The target was the DUF7352 domain-containing protein from Deinococcus cavernae.

Target sequence: MPHILTEHPLNLDEPTQLRLPSGARVVNITVQHKNGAQTPILVVRSDRQERRSSVPRTFILVTPGQDVPEAAKYLGLLSAPWLHRHVLEVM

Starting antibody Fv, numbered sequentially along each chain: VH: EVQLVQSGAEVKEPGSSVKVSCKASGGTFSDYPISWVRQAPGQGLEWMGVILPKKGYTNYAQKFQGRVTITADESTTTVYMELSSLRSDDTALYYCARGLGEFLEYYPPGDGFDPWGQGTLVTVSS VL: AIRMTQSPSSLSASVGDRVTITCRASQSYYIKVNWYQQKPGKAPKVLIYGTSNLQSGVPSRFSGSGSGTDFTLTISRLQPEDFATYYCQQTRDGKTSFGGGTKVEIK

Here is the predicted structure of the unmutated complex.
């Protein structure tokens, strides 16, 4: 049962393209506070032993009232003093 | 209503630092964001950064990250902007300005500025 | 960060003319745009907030509109006191940007 957690910064102003192990699951979104910056972070759980080729996954950050793709999965809200964004995965 | 009064003009040598003050009077202060905006002679408005005075949270324009520090003293209702490693192209009129909206849990999108301070001229000579 | 491209950079017009100033945002993330007037030697003064809302005490000849990436400030009947520089501005994710300004000169 060896799983690993990895953390991935997300882009504010453009889609974030990540190559993740097959079967990887988003388990959290959070805000990293460092040097006065607030960075959106995606937390992913994957099987450490997964050796198959990675698959591309796309994440976007949106504000209320912004159009979202029909094939998008809602991941949650990030809310901090300088960062208030909804996080989605484009399917 | 709220008025913002800034410290007086300064003449500085290259490589030094300047610290400009912005004192609020006549209204609520601590729950509103305070921004700093500069204007070089004959040029447009350039946003430098923002602070929430109550919590001390700051956010800076990328251009000034590492050179600007914005601080607040709630007891004197004063915000300060310090710019280090001054160069001749830092010569400008420096304004503080209060956000229109209260800063509850996050800085609201679409916020504007009212009121503005009178401006502080900083001249960097070589 | 969102860039605001303001045009024209300057214009000359006669009293009574209709004047239109535009700003284009580099991205269309449902931003709201504020408009400021600045006269020589004075701090900027907000005219329009939230794209189309007239600030209290501002004459009704000023109006704002726009959506997506394109925003306008209109002065329906230019007056001599409207000689000034005008700026658009937006704030998102705790960061602000201004347009480059439009200097309006009275003929």
């Amino acid at each position: 049962m060896p799983h690993i957690l990895t953390e991935h910064p997300l882009n504010l102003d453009e889609p974030t393209q990540l190559r993740l192990p097959s079967g990887a699951r988003v388990v959290n979104i959070t805000v990293q506070h460092k040097n006065g910056a607030q960075t959106p972070i995606l937390v992913v759980r994957s099987d450490r032993q997964e050796r198959r080729s990675s698959v591309p996954r796309t994440f976007i950050l949106v504000t209320p009232g912004q159009d979202v793709p029909e094939a998008a999965k809602y991941l949650g809200l990030l809310s901090a003093p300088w960062l208030h964004r909804h996080v989605l995965e484009v399917m | 209503e709220v008025q913002l009064v800034q410290s007086g003009a300064e003449v500085k040598e290259p490589g030094s630092s300047v610290k400009v003050s912005c004192k609020a009077s006549g209204g609520t202060f601590s729950d509103y964001p305070i921004s700093w905006v500069r204007q070089a002679p004959g040029q447009g408005l350039e946003w430098m950064g923002v602070i929430l005075p109550k919590k001390g949270y700051t956010n800076y324009a990328q251009k000034f990250q590492g050179r600007v520090t914005i601080t607040a003293d709630e007891s004197t209702t004063t915000v300060y902007m310090e710019l280090s490693s001054l160069r001749s192209d830092d010569t400008a009129l420096y304004y503080c300005a209060r956000g229109l909206g209260e800063f509850l849990e996050y800085y609201p999108p679409g916020d504007g500025f009212d009121p503005w301070g009178q401006g502080t001229l900083v001249t960097v000579s070589s | 960060a969102i860039r605001m491209t303001q045009s024209p950079s300057s214009l000359s017009a006669s009293v009574g003319d209709r004047v239109t100033i535009t700003c284009r945002a580099s991205q269309s993330y449902y931003i709201k745009v504020n408009w400021y007037q600045q006269k020589p030697g004075k701090a900027p003064k907000v005219l329009i907030y939230g794209t189309s809302n007239l600030q209290s005490g501002v004459p009704s000849r000023f109006s704002g509109s726009g959506s997506g990436t394109d925003f306008t400030l209109t002065i329906s009947r230019l007056q001599p006191e409207d000689f000034a520089t005008y700026y658009c501005q937006q704030t998102r994710d705790g960061k602000t940007s201004f347009g480059g300004g439009t200097k309006v000169e009275i003929k």

All structures and binding changes were computed predictions, not laboratory measurements.

## Trial 1

Swapping VH tyrosine 106 to tryptophan and VL glutamine 27 to glutamate ranked far worse than the starting design, which remained the reference. Tyr106 had rested against target Pro81 and His84, and Gln27 against target Asp13. The variant had no reliable pose, though a bulkier ring and an acid beside Asp13 were both plausible liabilities.

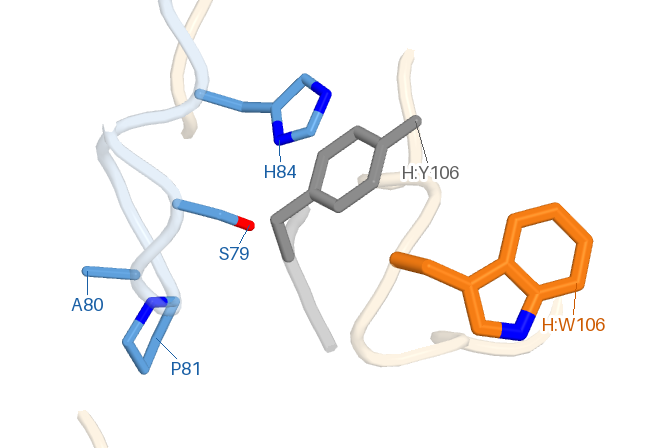
VH tyrosine 106 to tryptophan, overlaid on the reference pose near target Pro81 and His84, with the old side chain gray, the new one orange and target residues blue. Only one of the repeated predictions is pictured each time, with dashes for its possible hydrogen bonds; the discussion ignores those that don't recur across predictions.

## Trial 2

Together, VH tyrosine 57 to tryptophan, VH phenylalanine 103 to glycine and VL tyrosine 29 to asparagine were predicted to impair binding and were dropped. Tyr57 had touched target Pro81 and Trp82, Phe103 had shared Pro81, and Tyr29 had met target Gln66. The new contacts were uncertain, but removing aromatic rings may have cost packing.

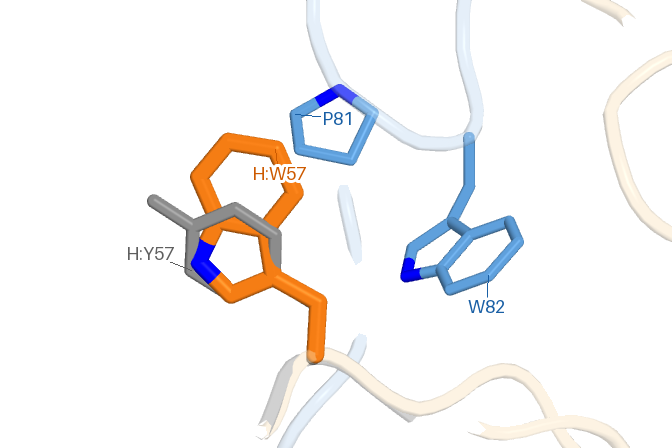
VH tyrosine 57 to tryptophan, overlaid on the reference pose beside target Pro81 and Trp82.

## Trial 3

In VH, lysine 54 to isoleucine, tyrosine 57 to aspartate and tyrosine 107 to phenylalanine ranked far worse, leaving the reference unchanged. Lys54 had lacked a lasting contact, while Tyr107 had touched target Trp82 and formed a backbone hydrogen bond with target Pro81. No dependable pose emerged. Since phenylalanine could in principle keep those interactions, the likelier problem was aspartate's charge beside the nonpolar rings.

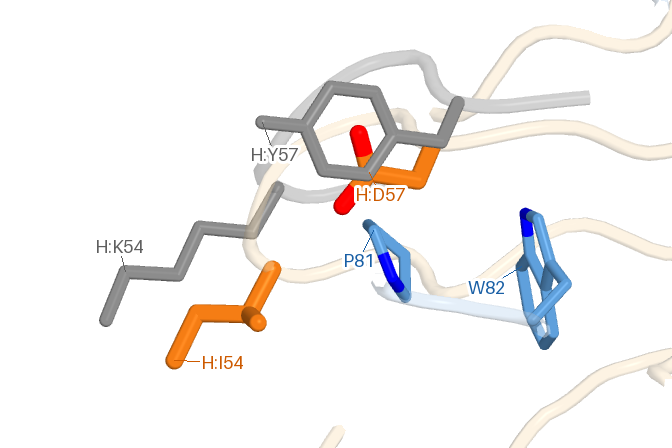
VH tyrosine 57 to aspartate and lysine 54 to isoleucine, with target Pro81 and Trp82.

## Trial 4

VH asparagine 59 to histidine, VH tyrosine 106 to arginine and VL aspartate 93 to leucine were predicted to destabilize the complex severely and were discarded. Asn59 had touched target Trp82, and Asp93 had formed a salt bridge with target Arg85. Leucine could not supply that charge pair, and position 106 lost its ring, but the unresolved pose left the cause open.

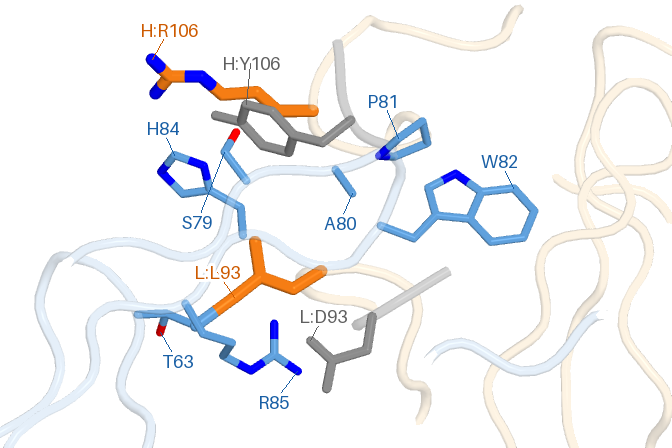
VH tyrosine 106 to arginine and VL aspartate 93 to leucine, with target Pro81, His84 and Arg85.

## Trial 5

The VH swaps valine 50 to alanine, tyrosine 57 to leucine and phenylalanine 103 to isoleucine ranked worse and were not kept. Each original residue had leaned on target Pro81, Trp82 or both. Shrinking them together may have left that loop poorly covered, although the variant could not be placed with confidence.

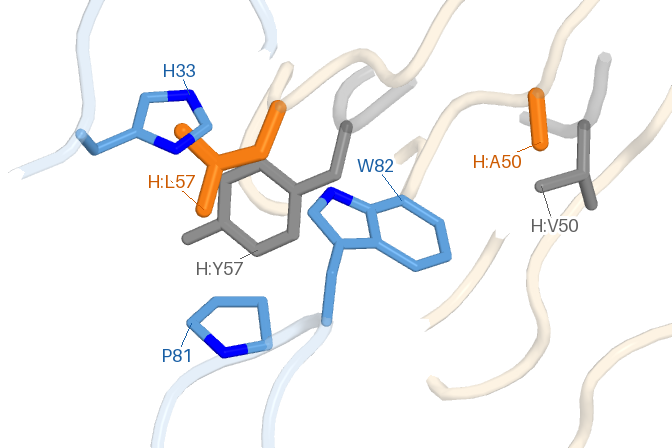
VH tyrosine 57 to leucine and valine 50 to alanine, with target His33, Pro81 and Trp82.

## Trial 6

With VH leucine 52 to phenylalanine and VL tyrosine 29 to phenylalanine, the design ranked far worse, so the reference stood. Leu52 had only grazed target Trp82, and Tyr29 had lain against target Gln66. With no trustworthy new pose, these contacts did not explain so large a drop.

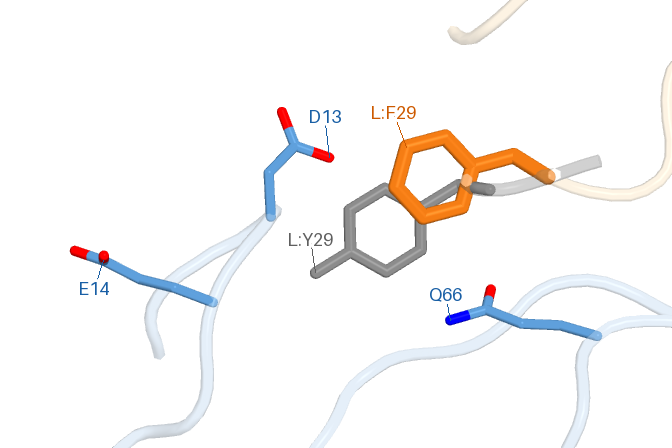
VL tyrosine 29 to phenylalanine, with target Asp13, Glu14 and Gln66.

## Trial 7

VH asparagine 59 to leucine and VH phenylalanine 103 to leucine were predicted to improve binding, and this became the reference. Where Asn59 had reached only target Trp82, Leu59 also met target Ala37 and Gln38, suggesting that a nonpolar side chain filled this spot better. Leu103 gave up the contact with target Pro81.

Elsewhere, VH Leu52 gained target Pro81 and VH Tyr57 gained target His33. VH Thr58 traded its hydrogen bond with target Trp82 for one to the backbone of target Gly36, while VH Tyr107 let go of Pro81 and Trp82. Neither swap could be credited alone.

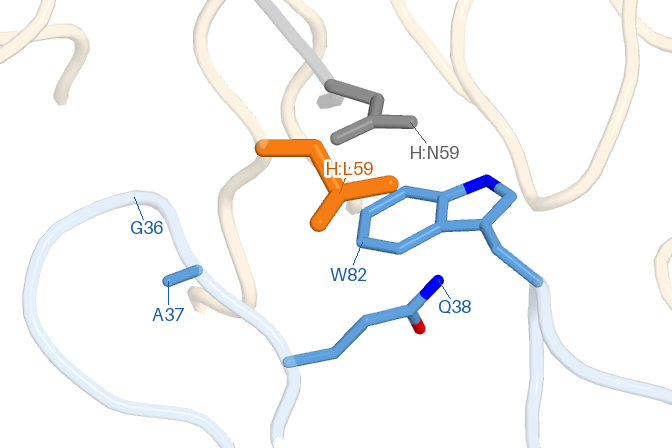
VH asparagine 59 to leucine, with target Ala37, Gln38 and Trp82.

## Trial 8

VH tyrosine 57 to aspartate, VL tyrosine 30 to methionine and VL glycine 94 to valine ranked far worse and were set aside. Tyr57 had covered target His33, Pro81 and Trp82. Tyr30 had touched target Pro64 and hydrogen-bonded to the backbone of target Gly65, and Gly94 had shared a backbone hydrogen bond with Trp82. The new pose was unreliable, but aspartate was again suspect, and valine may have crowded the backbone pairing.

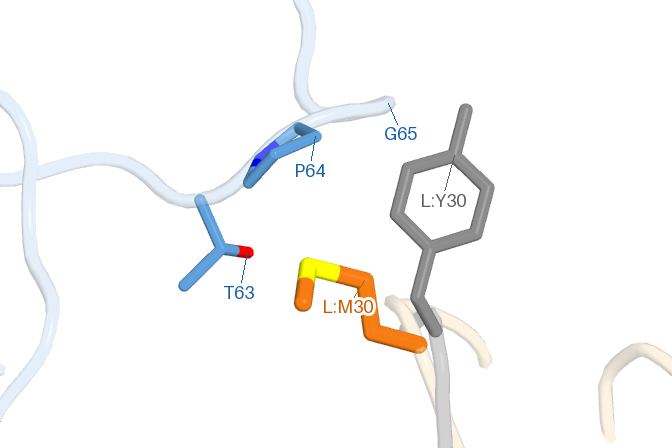
VL tyrosine 30 to methionine, overlaid on the reference pose beside target Thr63, Pro64 and Gly65.

## Trial 9

Changing VH threonine 58 to glycine and VL tyrosine 29 to histidine ranked better, and both swaps were carried forward. Tyr29 had touched target Gln66, whereas His29 sat against target Thr63 and hydrogen-bonded to it. Gly58 lost the bond to target Gly36 and merely brushed the surface, and VL Gly94 lost its bond to target Trp82. The new polar contact or glycine's flexibility may have outweighed those losses.

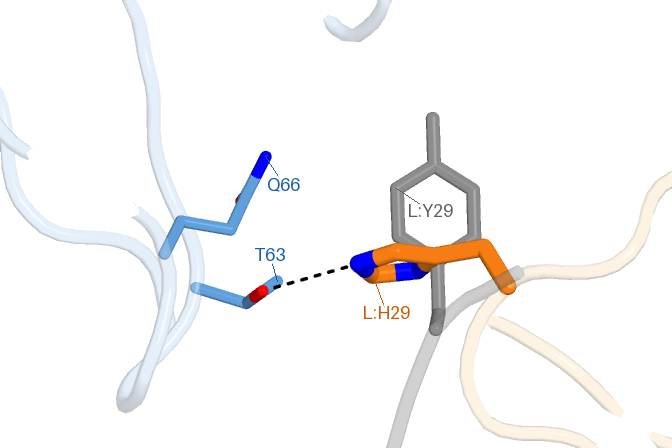
VL tyrosine 29 to histidine, with target Thr63 and Gln66.

## Trial 10

VH leucine 59 to asparagine and VH glutamate 102 to arginine were predicted to impair binding, so the reference held. Asn59 kept target Trp82 but lost Ala37 and Gln38, and neither residue at 102 engaged the target steadily. New contacts from VH Tyr106 to target Leu83 and VH Tyr107 to target Pro81 apparently did not compensate. Alongside trial 7, this pointed toward a preference for leucine at 59.

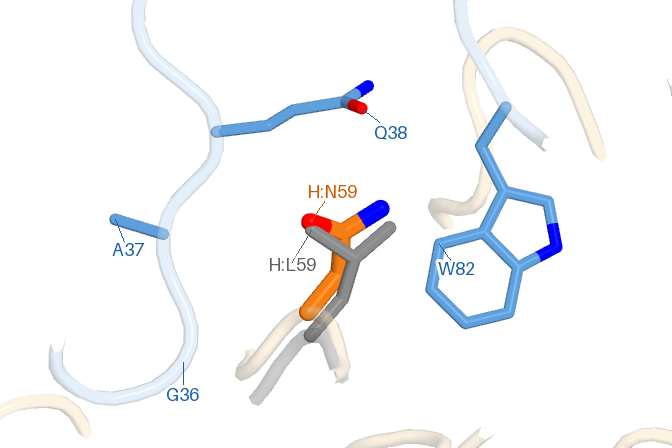
VH leucine 59 to asparagine, with target Ala37, Gln38 and Trp82.

## Trial 11

In VH, leucine 52 to phenylalanine, leucine 59 to isoleucine and leucine 104 to isoleucine ranked far worse and were dropped. Phe52 retained target Pro81 and Trp82, and Ile104 lost a faint touch on Pro81. Ile59 kept only target Gln38, perhaps because branching nearer the backbone fitted poorly. Despite some gains elsewhere, VH Tyr57 came off Trp82 and VL Asp93 lost a hydrogen bond to Gln38.

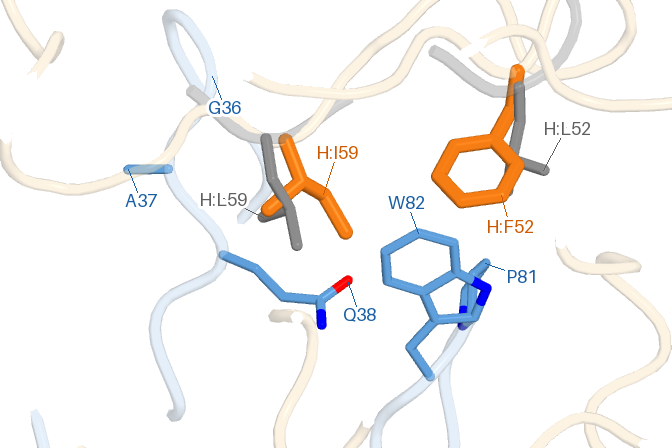
VH leucine 59 to isoleucine and leucine 52 to phenylalanine, with target Gln38, Pro81 and Trp82.

## Trial 12

VL arginine 92 to aspartate and VL aspartate 93 to phenylalanine were predicted to destabilize the complex greatly, and neither was kept. Arg92 had formed a salt bridge with target Asp13, and Asp93 with target Arg85, although each also lay near a like charge. The variant's placement was uncertain, but it probably suffered from losing both bridges and putting another acid near Asp13.

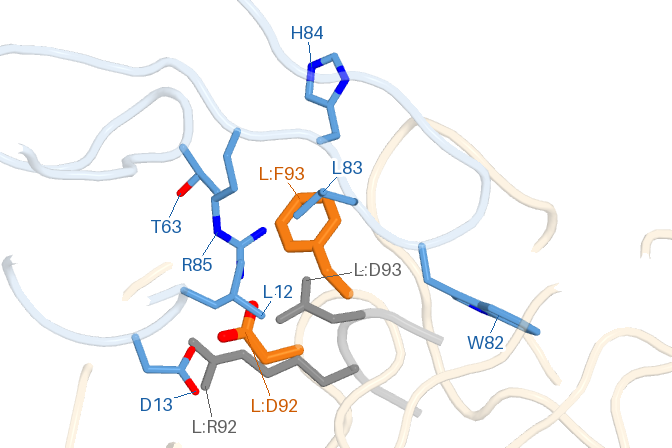
VL arginine 92 to aspartate and aspartate 93 to phenylalanine, with target Leu12, Asp13, Leu83 and Arg85.

## Trial 13

VH tyrosine 57 to isoleucine, VH leucine 103 to methionine and VL tyrosine 30 to tryptophan were predicted to stabilize the complex, giving a new reference. Tyr30 had by then no persistent contact, whereas the broader ring of Trp30 reached target Thr63, Pro64 and His84. Ile57 preserved contact with target His33, Pro81 and Trp82, and Met103, like Leu103, had no steady partner. VH Tyr107 regained its hold on Pro81 and Trp82. Trp30 was a plausible contributor but was not tested alone.

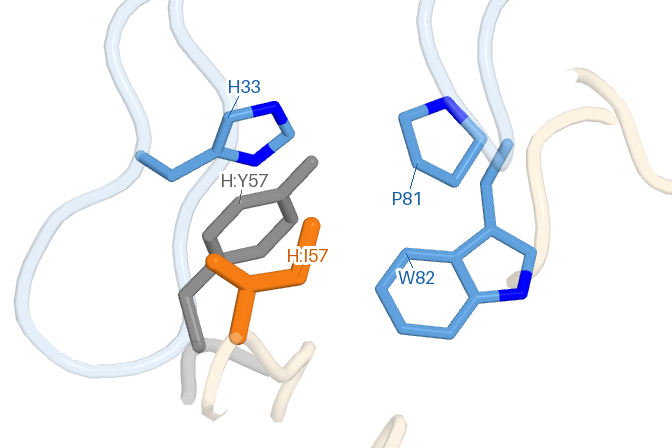
VH tyrosine 57 to isoleucine, with target His33, Pro81 and Trp82.

## Trial 14

Swapping VH proline 33 to valine and VH glycine 99 to serine ranked far worse, and the reference stayed. Neither position held the target steadily before or after, yet VH Lys55 and Tyr107 both lost target Pro81. That suggested an indirect effect on the shape of the binder's loops.

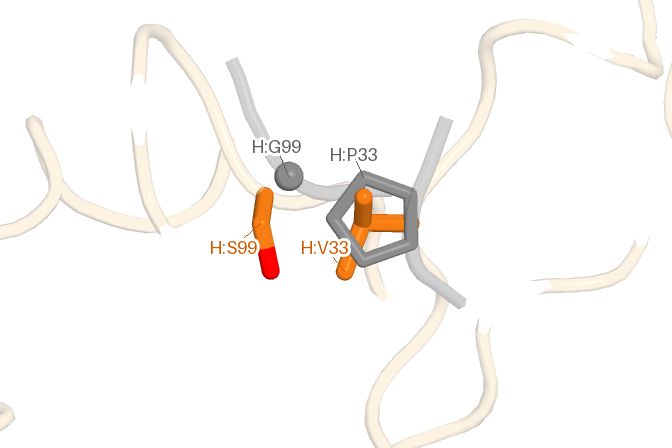
VH proline 33 to valine and glycine 99 to serine, with no target residue near enough to draw.

## Trial 15

The VH swaps proline 33 to valine, isoleucine 57 to leucine and glutamate 102 to arginine ranked better and were all kept. Val33 gained contact with target Trp82, Leu57 retained target His33, Pro81 and Trp82, and Arg102 found no steady partner. VH Tyr107 stopped resting on Pro81 but kept its backbone bond. Each new residue had already appeared in a poorer variant, so context evidently mattered, and Ser99 became the stronger suspect in trial 14.

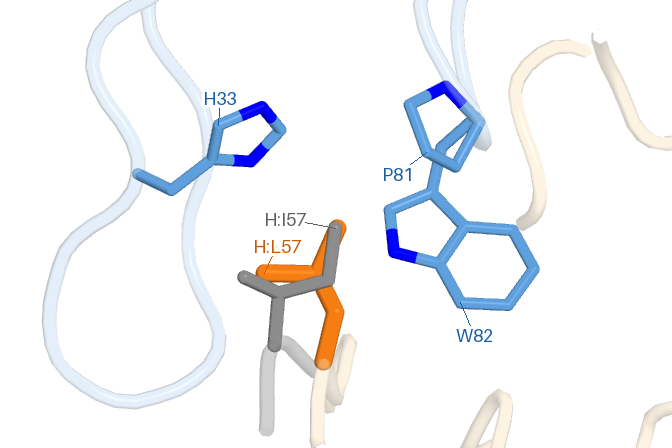
VH isoleucine 57 to leucine, with target His33, Pro81 and Trp82.

## The final design

The best design combined trials 7, 9, 13 and 15 and ranked far better than the start, with a confidently predicted interface.

Final sequence: VH: EVQLVQSGAEVKEPGSSVKVSCKASGGTFSDYVISWVRQAPGQGLEWMGVILPKKGLGLYAQKFQGRVTITADESTTTVYMELSSLRSDDTALYYCARGLGRMLEYYPPGDGFDPWGQGTLVTVSS VL: AIRMTQSPSSLSASVGDRVTITCRASQSHWIKVNWYQQKPGKAPKVLIYGTSNLQSGVPSRFSGSGSGTDFTLTISRLQPEDFATYYCQQTRDGKTSFGGGTKVEIK

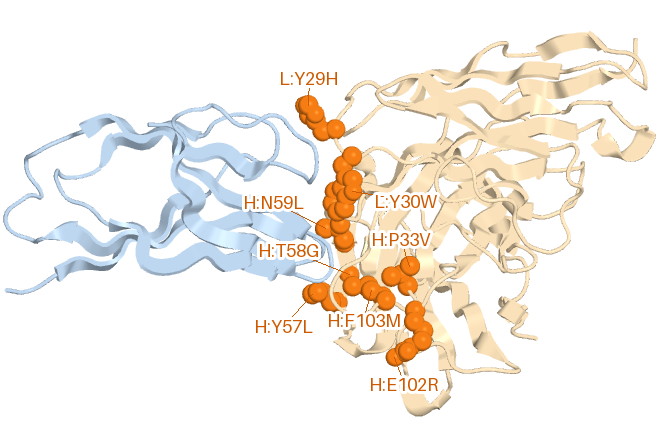
The final complex, with the target pale blue, the binder pale orange and side chains differing from the start as orange spheres.

The predictions favored a nonpolar cradle around target Pro81 and Trp82, built from VH Val33, Val50, Leu52, Leu57, Leu59, Met103 and Tyr107. Position 57 did not need a ring, and 59 appeared to prefer leucine. Backbone hydrogen bonds tied VH Tyr107, VL Gly94 and VH Tyr60 to target Pro81, Trp82 and Gly36, respectively. Aromatic VH Tyr106 and VL Trp30 met target His84, while VL Arg92 and Asp93 complemented the charges of target Asp13 and Arg85.

Because swaps always came in groups, the warnings remained inferences. The predictions favored avoiding aspartate at VH 57, phenylalanine at VH 52, side chains in place of VH Gly99 or VL Gly94, and the loss of VH Tyr106 or the VL salt bridges.